# A nanobody against a Prevotella disiens antitoxin

The target was the antitoxin component of a toxin-antitoxin system from Prevotella disiens, possibly a single domain of it.

Target sequence: MNIEYKNIELDKKRINDLASKVALMLEDEGVEGNEALAVLGCTSAFEMFYLATLKHVSPSEFYVLYNKILNTFYDESCVKLLKLENKQNNKKGGEQ

Starting nanobody: EVQLQASGGGLVQAGGSLRLSCAASGSKYDVKYMAWYRQSPGKERELVAKSKLIFKQYADSVKGRFTISNDAAKNTVDLQMNSLKPEDTAVYYCNALVKSKDPNSDERLNVWGQGTQVTVSS

A model of the two together, with the target as the first chain:
Amino acid sequence: MNIEYKNIELDKKRINDLASKVALMLEDEGVEGNEALAVLGCTSAFEMFYLATLKHVSPSEFYVLYNKILNTFYDESCVKLLKLENKQNNKKGGEQ
Amino acid sequence: EVQLQASGGGLVQAGGSLRLSCAASGSKYDVKYMAWYRQSPGKERELVAKSKLIFKQYADSVKGRFTISNDAAKNTVDLQMNSLKPEDTAVYYCNALVKSKDPNSDERLNVWGQGTQVTVSS
């Protein structure tokens, strides 16, 4: 399962596995909530400018790519959370 | 105080399945994540799986065979172990990272349950 944008193909399973390790590492470091969002945002901004420098293109090209990646995983997370909520509601309803 | 109660271990033939459960109790702490570790004789304790809601991490040796999941109705974190191998024989430990609910405290603790033996015979 891959993410594609302008001939860039990403392995979503590999990305999800690595993102989970990052999220759990932040918890181990005591980094949570708005601070975790700030750390991830800062890291993303640095990477966009670094990649733009390597490719000799405007950082805006990587900003567009980043937003597509972010939207994809945001949408997937919403679906996963809705599925978890529905399973829990069905179990409670079925057990009553 | 947070207490962890693990259950579901036992003896199984290679290729078989087991489901471990870990229940967390206590009111003074928020659970940040829960995890399963295992320890074989003569080896260090190793991570098997760790879970925070949709974020999950697995040891390479168990990927595709084990599944960690939350059960909100039972307030448990379960480990479904399929396609078991003799190499999976170990004492399995439930672990939780917890944080004090007191907004003036930064206290974070790793809490461990009692081990449960899993034995996979060839």
């Amino acid at each position: 399962m891959n993410i594609e944008y302008k001939n860039i193909e990403l392995d979503k399973k590999r990305i999800n596995d690595l993102a989970s390790k990052v999220a759990l590492m932040l918890e181990d470091e005591g980094v949570e909530g708005n601070e975790a969002l700030a750390v991830l945002g800062c890291t993303s901004a640095f990477e966009m400018f670094y990649l733009a420098t390597l490719k000799h293109v405007s950082p805006s090209e990587f900003y567009v790519l980043y937003n597509k990646i972010l939207n994809t995983f945001y949408d997937e997370s919403c679906v996963k959370l809705l599925k978890l909520e529905n399973k829990q509601n069905n179990k409670k309803g079925g057990e009553q | 105080e947070v207490q962890l109660q693990a259950s579901g271990g036992g003896l199984v033939q290679a290729g078989g399945s087991l489901r471990l459960s870990c229940a967390a109790s206590g009111s003074k702490y928020d659970v940040k994540y829960m995890a399963w570790y295992r320890q074989s004789p003569g080896k260090e304790r190793e991570l098997v799986a760790k879970s925070k809601l949709i974020f999950k991490q697995y040891a390479d040796s168990v990927k595709g065979r084990f599944t960690i999941s939350n059960d909100a109705a039972k307030n448990t974190v379960d480990l479904q172990m399929n396609s078991l191998k003799p190499e999976d024989t170990a004492v399995y430990y439930c672990n939780a990272l917890v944080k004090s609910k007191d907004p003036n405290s930064d206290e974070r603790l790793n809490v461990w349950g009692q081990g449960t033996q899993v034995t996979v015979s060839s």

The site was largely helical. It ran from the target's Ser20, Lys21, Ala23 and Leu24 to an acidic patch of Glu27, Asp28 and Glu32, with a second helical stretch around Leu81 alongside. Numbering is sequential along each chain, not by an antibody scheme.

All structures and binding changes were computer predictions, never measured at the bench. Each mutant was built on the working design, the best nanobody up to that point, and compared with it.

## CDR2 and the helices

Scored Leu53Ser with Lys56Glu. Predicted verdict: gain. Leu53 had rested on the target's Leu81 and Leu84, which serine only grazed. Position 56 kept its backbone hydrogen bond to target Ser20, while framework Asp71 lost a salt bridge to target Lys91. These contacts did not explain the gain. Both mutations were carried forward.

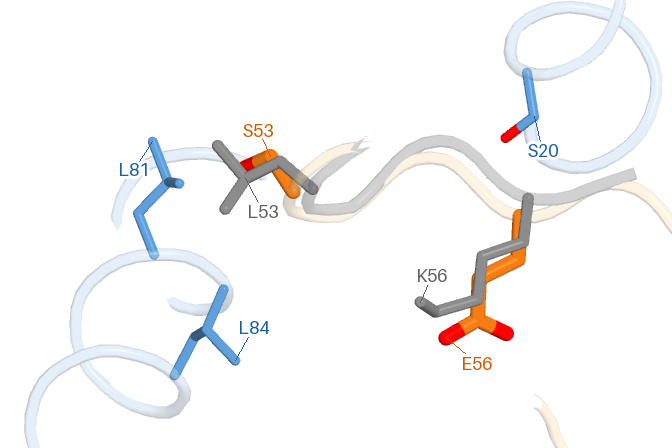
Leu53Ser and Lys56Glu near target Ser20, Leu81 and Leu84, with old side chains gray, new ones orange and target residues blue. The close-ups each come from a single predicted structure, whose polar contacts are dashed; the description keeps to bonds found in a majority of the models.

## CDR3 and the acidic patch

Tyr58His with Leu97His on the target: probable wash, by prediction. Neither residue at 58 made a steady contact. In CDR3, Leu97 had lain against target Glu27, whereas histidine only brushed Glu27 and Asp28, suggesting that this packing mattered little. The working design stayed as it was.

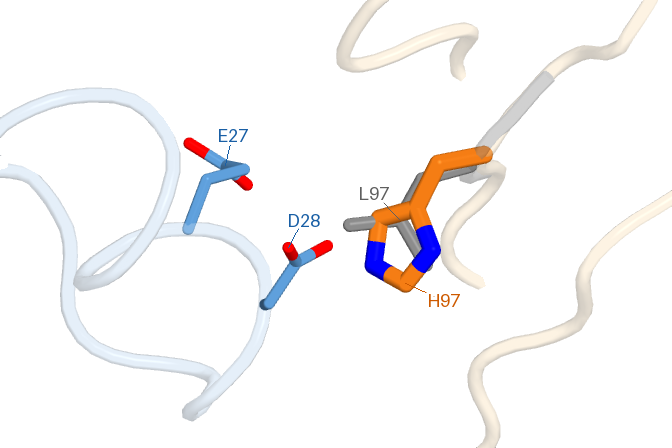
Leu97His beside target Glu27 and Asp28.

Lys32Leu, Leu97Phe, Lys99Arg and Arg108Lys together were expected to weaken the complex greatly. The mutant could not be docked reliably and was dropped. Binder Lys32 (CDR1), Lys99 and Arg108 had all formed salt bridges with target Glu32. Leucine cannot do so, but no single mutation could be blamed.

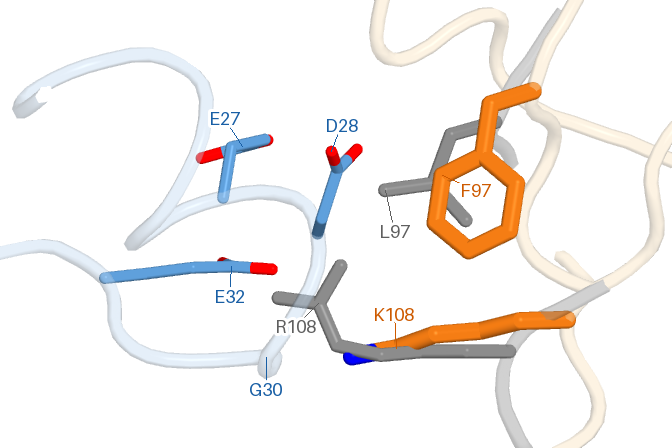
Arg108Lys and Leu97Phe near target Glu27, Asp28, Gly30 and Glu32.

## The Ser20 helix and its flanks

Following Gln57His and Asn110His, the target was predicted to be bound better. Gln57 had leaned only on target Lys21. Histidine also packed against Asp17 and Ser20 and hydrogen-bonded to Asp17, which gained a backbone hydrogen bond with binder Tyr58 and a salt bridge with framework Lys63. Binder Lys50 lost its bridge to target Asp28, which His110 in CDR3 only skimmed. The Asp17 network was the likelier, though unproven, cause, and both mutations were kept.

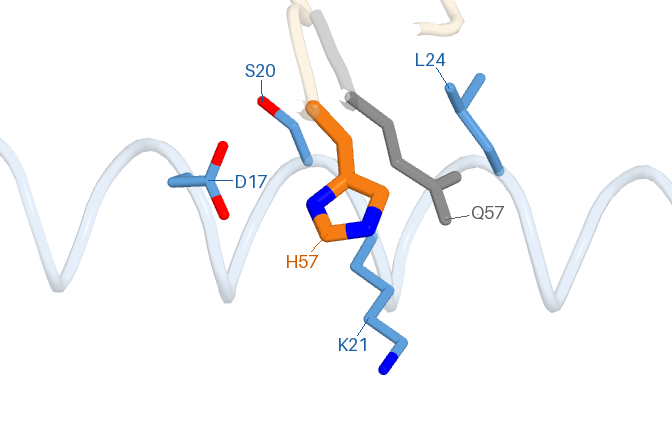
Gln57His with target Asp17, Ser20, Lys21 and Leu24.

With Lys32Arg and Phe55Leu in the binder, predicted affinity fell sharply. Lys32 had engaged target Glu27 and Glu32, and Phe55 had covered Ser20 and Ala23. Charge and hydrophobicity were conserved, yet no trustworthy complex emerged, leaving the loss unexplained. Neither was kept.

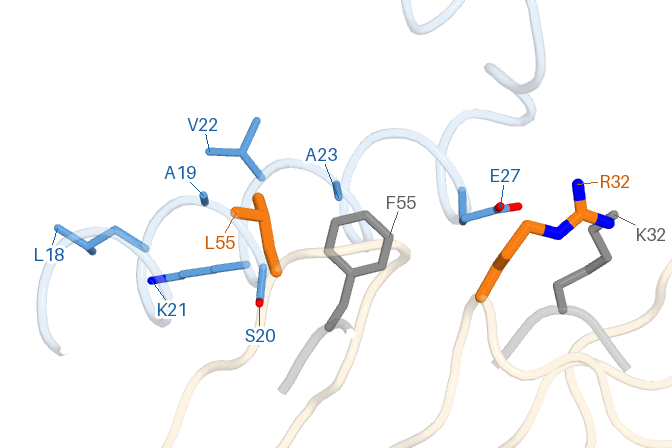
Lys32Arg and Phe55Leu, overlaid on the earlier design's pose, near target Ser20, Ala23 and Glu27.

Scored Glu56Lys with His57Gln. Predicted verdict: heavy loss. The backbone bond from 56 to target Ser20 survived, but Gln57 touched only Lys21, and binder Tyr58 and Lys63 let go of target Asp17. The return of binder Lys50's bridge to Asp28 evidently did not compensate. The mutant was dropped.

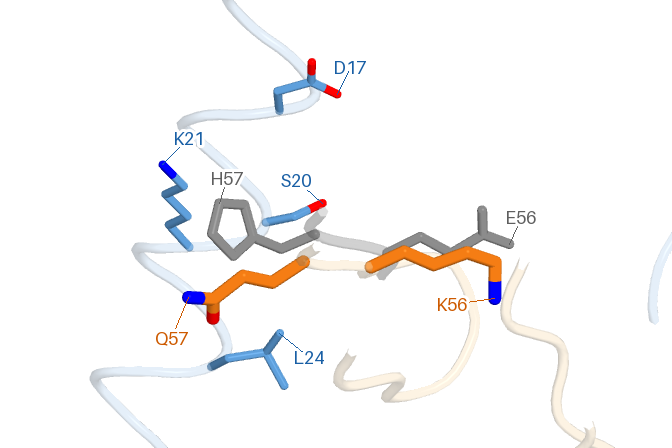
His57Gln and Glu56Lys near target Asp17, Ser20, Lys21 and Leu24.

Lys50Leu with His57Tyr on the target: probable severe impairment, as modelled. Lys50 had packed against target Leu24, and His57 had bonded to Asp17. The larger tyrosine might have fitted that bond poorly, but without a dependable binding position this was conjecture. Both were discarded.

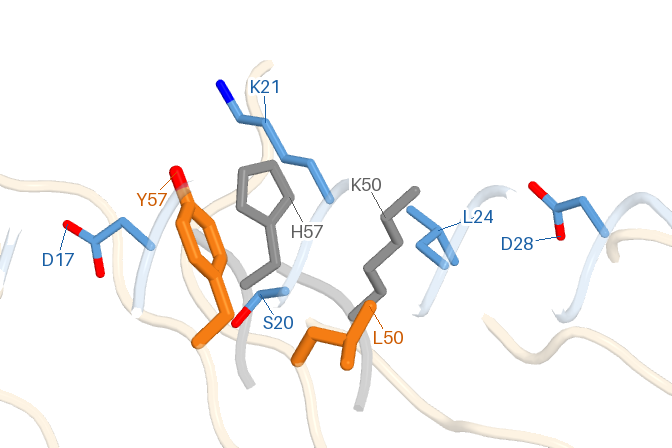
His57Tyr and Lys50Leu near target Asp17, Lys21, Leu24 and Asp28.

Glu56Gln with His57Gln was expected to weaken the complex. Again the bond to target Ser20 held and the Asp17 network vanished, and the pair was rejected. The loss was smaller than with Lys56 and Gln57, a mutant that differed only at 56. Positive charge there therefore seemed unfavorable, perhaps because of the target's nearby Lys21.

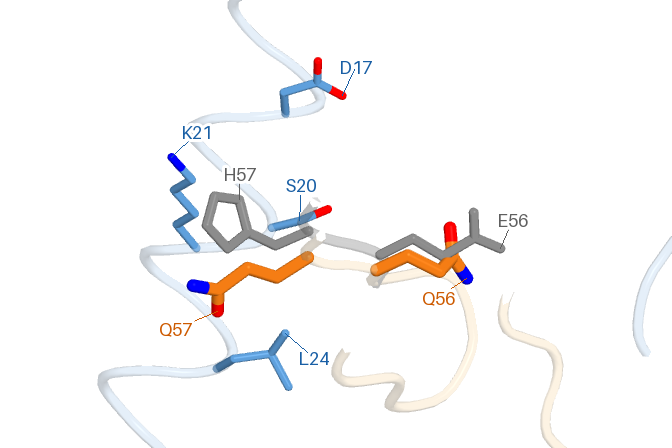
His57Gln and Glu56Gln near target Asp17, Ser20, Lys21 and Leu24.

After Phe55Val and Tyr58Ala, the target was predicted to be bound far worse. No credible placement was found. Short, branched valine may not have reached target Ser20 and Ala23 as Phe55 had. Tyr58 had bonded to Asp17 through its backbone, which alanine retains, so its part was unclear. Neither was kept.

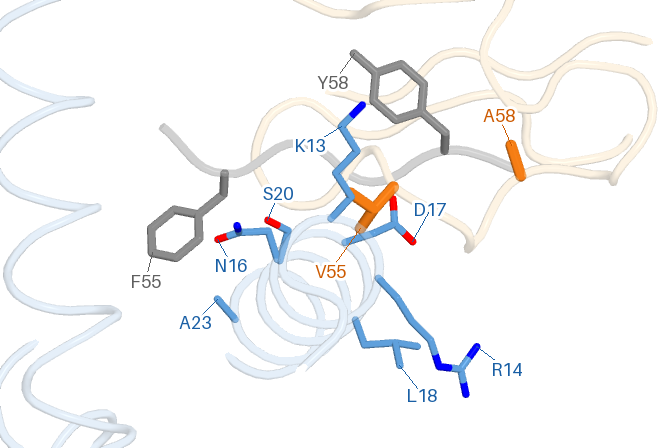
Phe55Val and Tyr58Ala, overlaid on the earlier design's pose, near target Asp17, Ser20 and Ala23.

## The two ends of the site

When the binder carried His57Asp and Arg108Tyr, computed affinity dropped steeply and the docking became uncertain. Aspartate put a like charge where His57 had bonded to target Asp17. Tyrosine replaced an arginine that had bonded to the backbone of target Glu27 and packed against Gly30. Either could have hurt, and both were dropped.

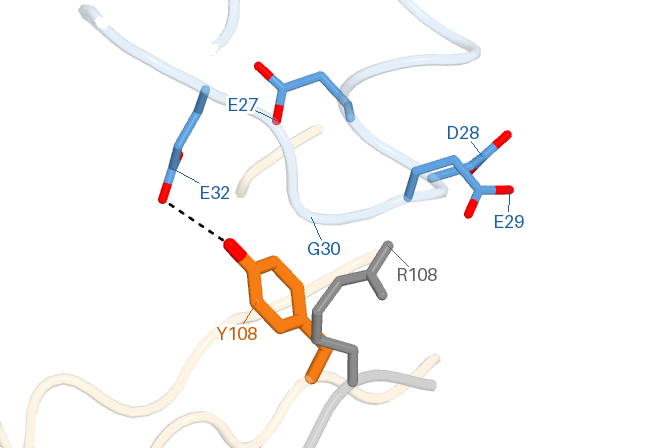
Arg108Tyr near target Glu27, Asp28, Gly30 and Glu32.

Scored Phe55Tyr with Arg108Ile. Predicted verdict: large loss. Tyr55 still covered target Ser20 and Ala23, but Ile108 lost the bond to Glu27's backbone and scarcely met Gly30. A hydrophobic side chain probably suited this acidic region poorly, though the tyrosine's hydroxyl could also have contributed. The pair was rejected.

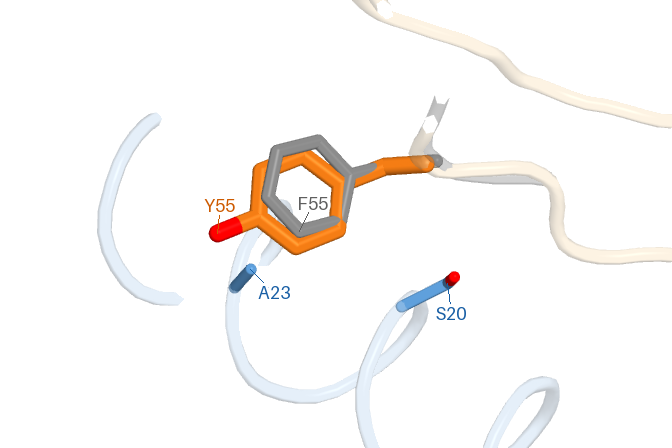
Phe55Tyr against target Ser20 and Ala23.

## The center around Leu24

Tyr33Arg, Ser53Leu, Glu56Lys and His110Asp on the target: probable major impairment, according to the prediction. The mutant found no reliable position and was discarded. Tyr33 in CDR1 had spanned target Leu24, Glu27 and Asp28 and hydrogen-bonded to Asp28. Losing that ring, restoring Lys56 and placing an acid near Asp28 were all plausible causes.

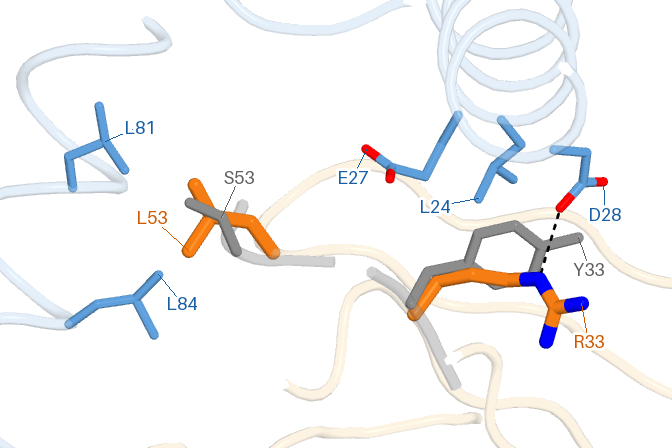
Tyr33Arg and Ser53Leu near target Leu24, Glu27, Asp28, Leu81 and Leu84.

Lys28Gly, Lys52Ala, Phe55Leu and Leu97His were together expected to strengthen the complex. Leu55 held target Ser20 and Ala23 and added Leu24. Ala52 gave up lysine's salt bridge to Glu27 and most of its contact with Leu24. Binder position 28 made no steady contact either way, and His97 only brushed Glu27 and Asp28. Trimming 52 may have let leucine settle onto Leu24, since Phe55Leu had fared badly in the Lys32Arg mutant, but no mutation was isolated. All four were carried forward.

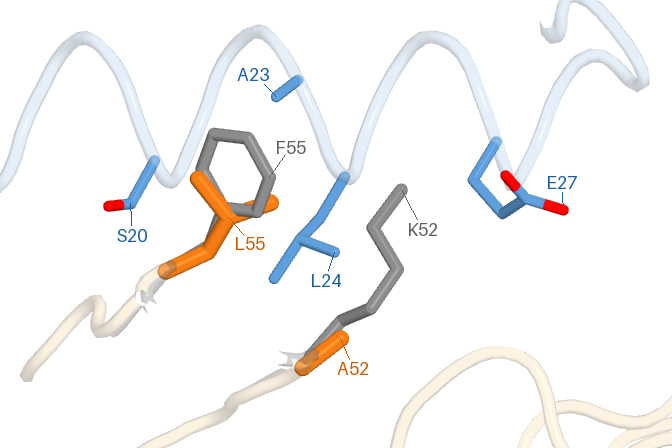
Phe55Leu and Lys52Ala with target Ser20, Ala23, Leu24 and Glu27.

## The Leu81 helix

Following Ile54Lys and His97Arg, the target was predicted to be bound much worse, with no convincing docking. Ile54 had nestled against target Ser77, Lys80 and Leu81, so lysine probably spoiled hydrophobic packing and brought a like charge near Lys80. His97 had made little contact, and arginine's effect was unknown. Neither was kept.

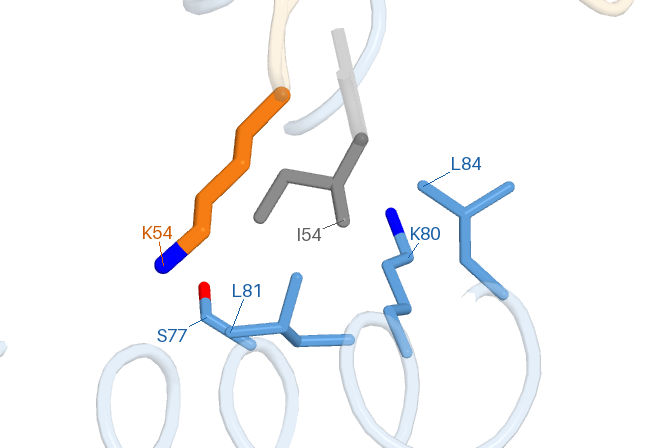
Ile54Lys, overlaid on the earlier design's pose, near target Ser77, Lys80, Leu81 and Leu84.

## The face from Asp17 to Glu32

With Leu55Phe and His57Glu, the binder's modelled affinity fell a long way. Phe55 touched the same target residues as leucine. Glu57 kept only Lys21, and both it and binder Tyr58 lost their bonds to target Asp17, plausibly through repulsion between the two acids. The mutant was dropped.

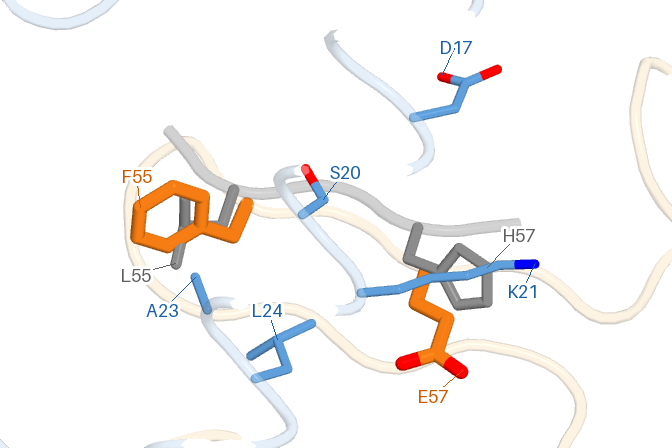
Leu55Phe and His57Glu near target Asp17, Lys21, Ala23 and Leu24.

Scored Lys32Asn, Tyr33Arg, His97Lys and Arg108Ser. Predicted verdict: severe loss. No dependable complex was obtained. Binder Lys32 and Arg108 had each bridged to target Glu27 and Glu32, and Tyr33 had bonded to Asp28. New positive charges at 33 and 97 apparently could not replace them, and the mutant was set aside.

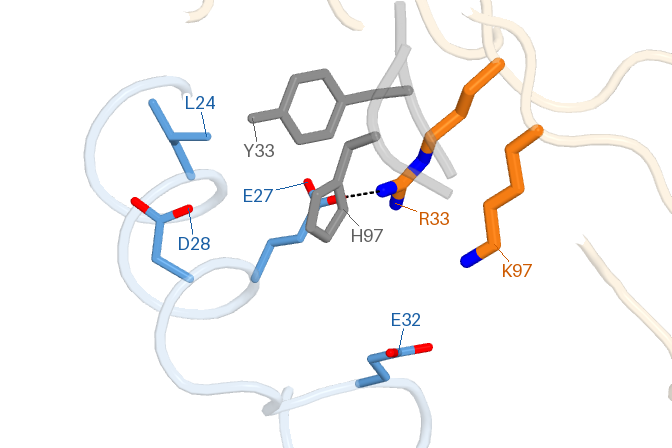
Tyr33Arg and His97Lys near target Leu24, Glu27, Asp28 and Glu32.

Tyr33Asn, Ala52Trp, His57Tyr and Lys99Asn on the target: probable strong impairment, as computed. Trp52 packed against target Ala23, Leu24 and Glu27, perhaps displacing binder Leu55, which lost the first two. Asn33 bonded to Glu27 but lacked tyrosine's packing, Tyr57 missed Asp17, and Asn99 lost the bridge to Glu32. The new contacts seemingly did not repay the old, and none of the four was kept.

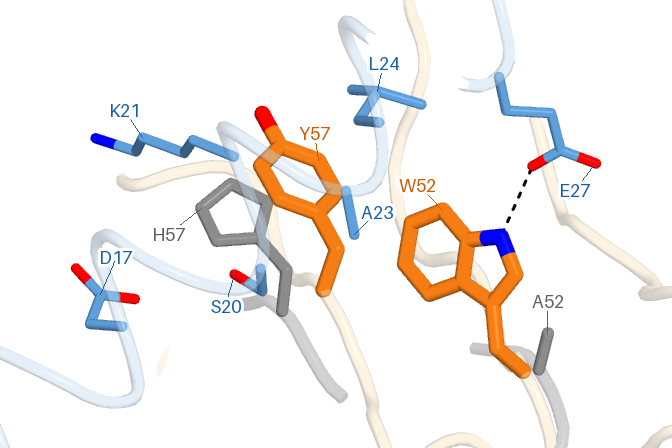
His57Tyr and Ala52Trp near target Asp17, Ser20, Ala23, Leu24 and Glu27.

Lys32Arg, Leu55Phe, Glu56Lys and His57Glu were expected to weaken the complex substantially. The first three preserved their positions' contacts, including the bridges to target Glu27 and Glu32. With Glu57, however, target Asp17 lost its links to binder positions 57, 58 and 63, the most visible explanation. The working design was unchanged.

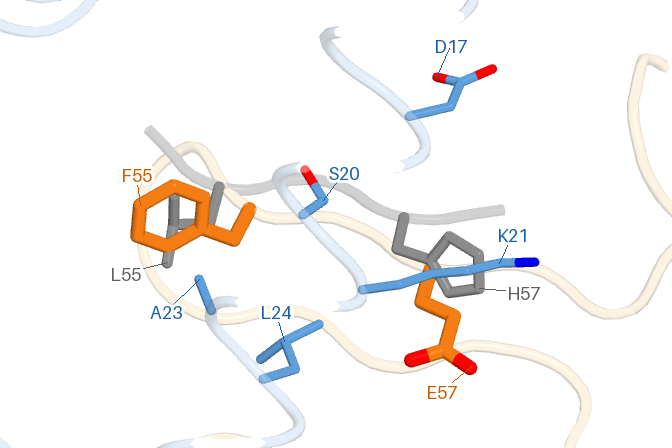
Leu55Phe and His57Glu with target Asp17, Ser20, Lys21 and Leu24.

## The overall interface

The best design carried Lys28Gly, Lys52Ala, Leu53Ser, Phe55Leu, Lys56Glu, Gln57His, Leu97His and Asn110His. It was predicted to bind far better than the starting nanobody, with moderate confidence in its interface.

Final nanobody: EVQLQASGGGLVQAGGSLRLSCAASGSGYDVKYMAWYRQSPGKERELVAKSASILEHYADSVKGRFTISNDAAKNTVDLQMNSLKPEDTAVYYCNAHVKSKDPNSDERLHVWGQGTQVTVSS

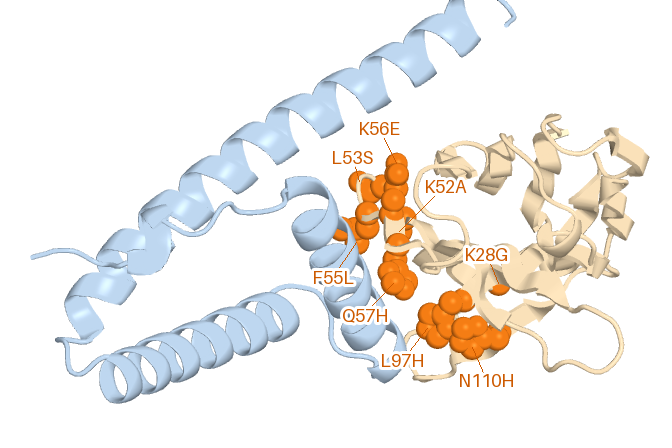
The final complex, with the target pale blue, the binder pale orange and side chains that differ from the start as orange spheres.

## What the target wants from a binder

The predictions favored histidine at binder position 57, holding target Asp17 together with Tyr58's backbone and Lys63. In the middle, they favored hydrophobic Ile54 against target Ser77, Lys80 and Leu81, and Leu55 across Ser20, Ala23 and Leu24, with a small residue at 52. Binder Tyr33 and Lys50 also covered Leu24, with Tyr33 bonding to Asp28. Position 56 bonded through its backbone and fared best as glutamate. The target's Glu27 and Glu32 were best met by the binder's positive Lys32, Lys99 and Arg108.

The predictions argued against replacing His57, especially with an acid, and against lysine at 54 or 56, valine at 55, tryptophan at 52, or losing Tyr33 or Arg108. Because every mutant combined mutations, these preferences remained inferences.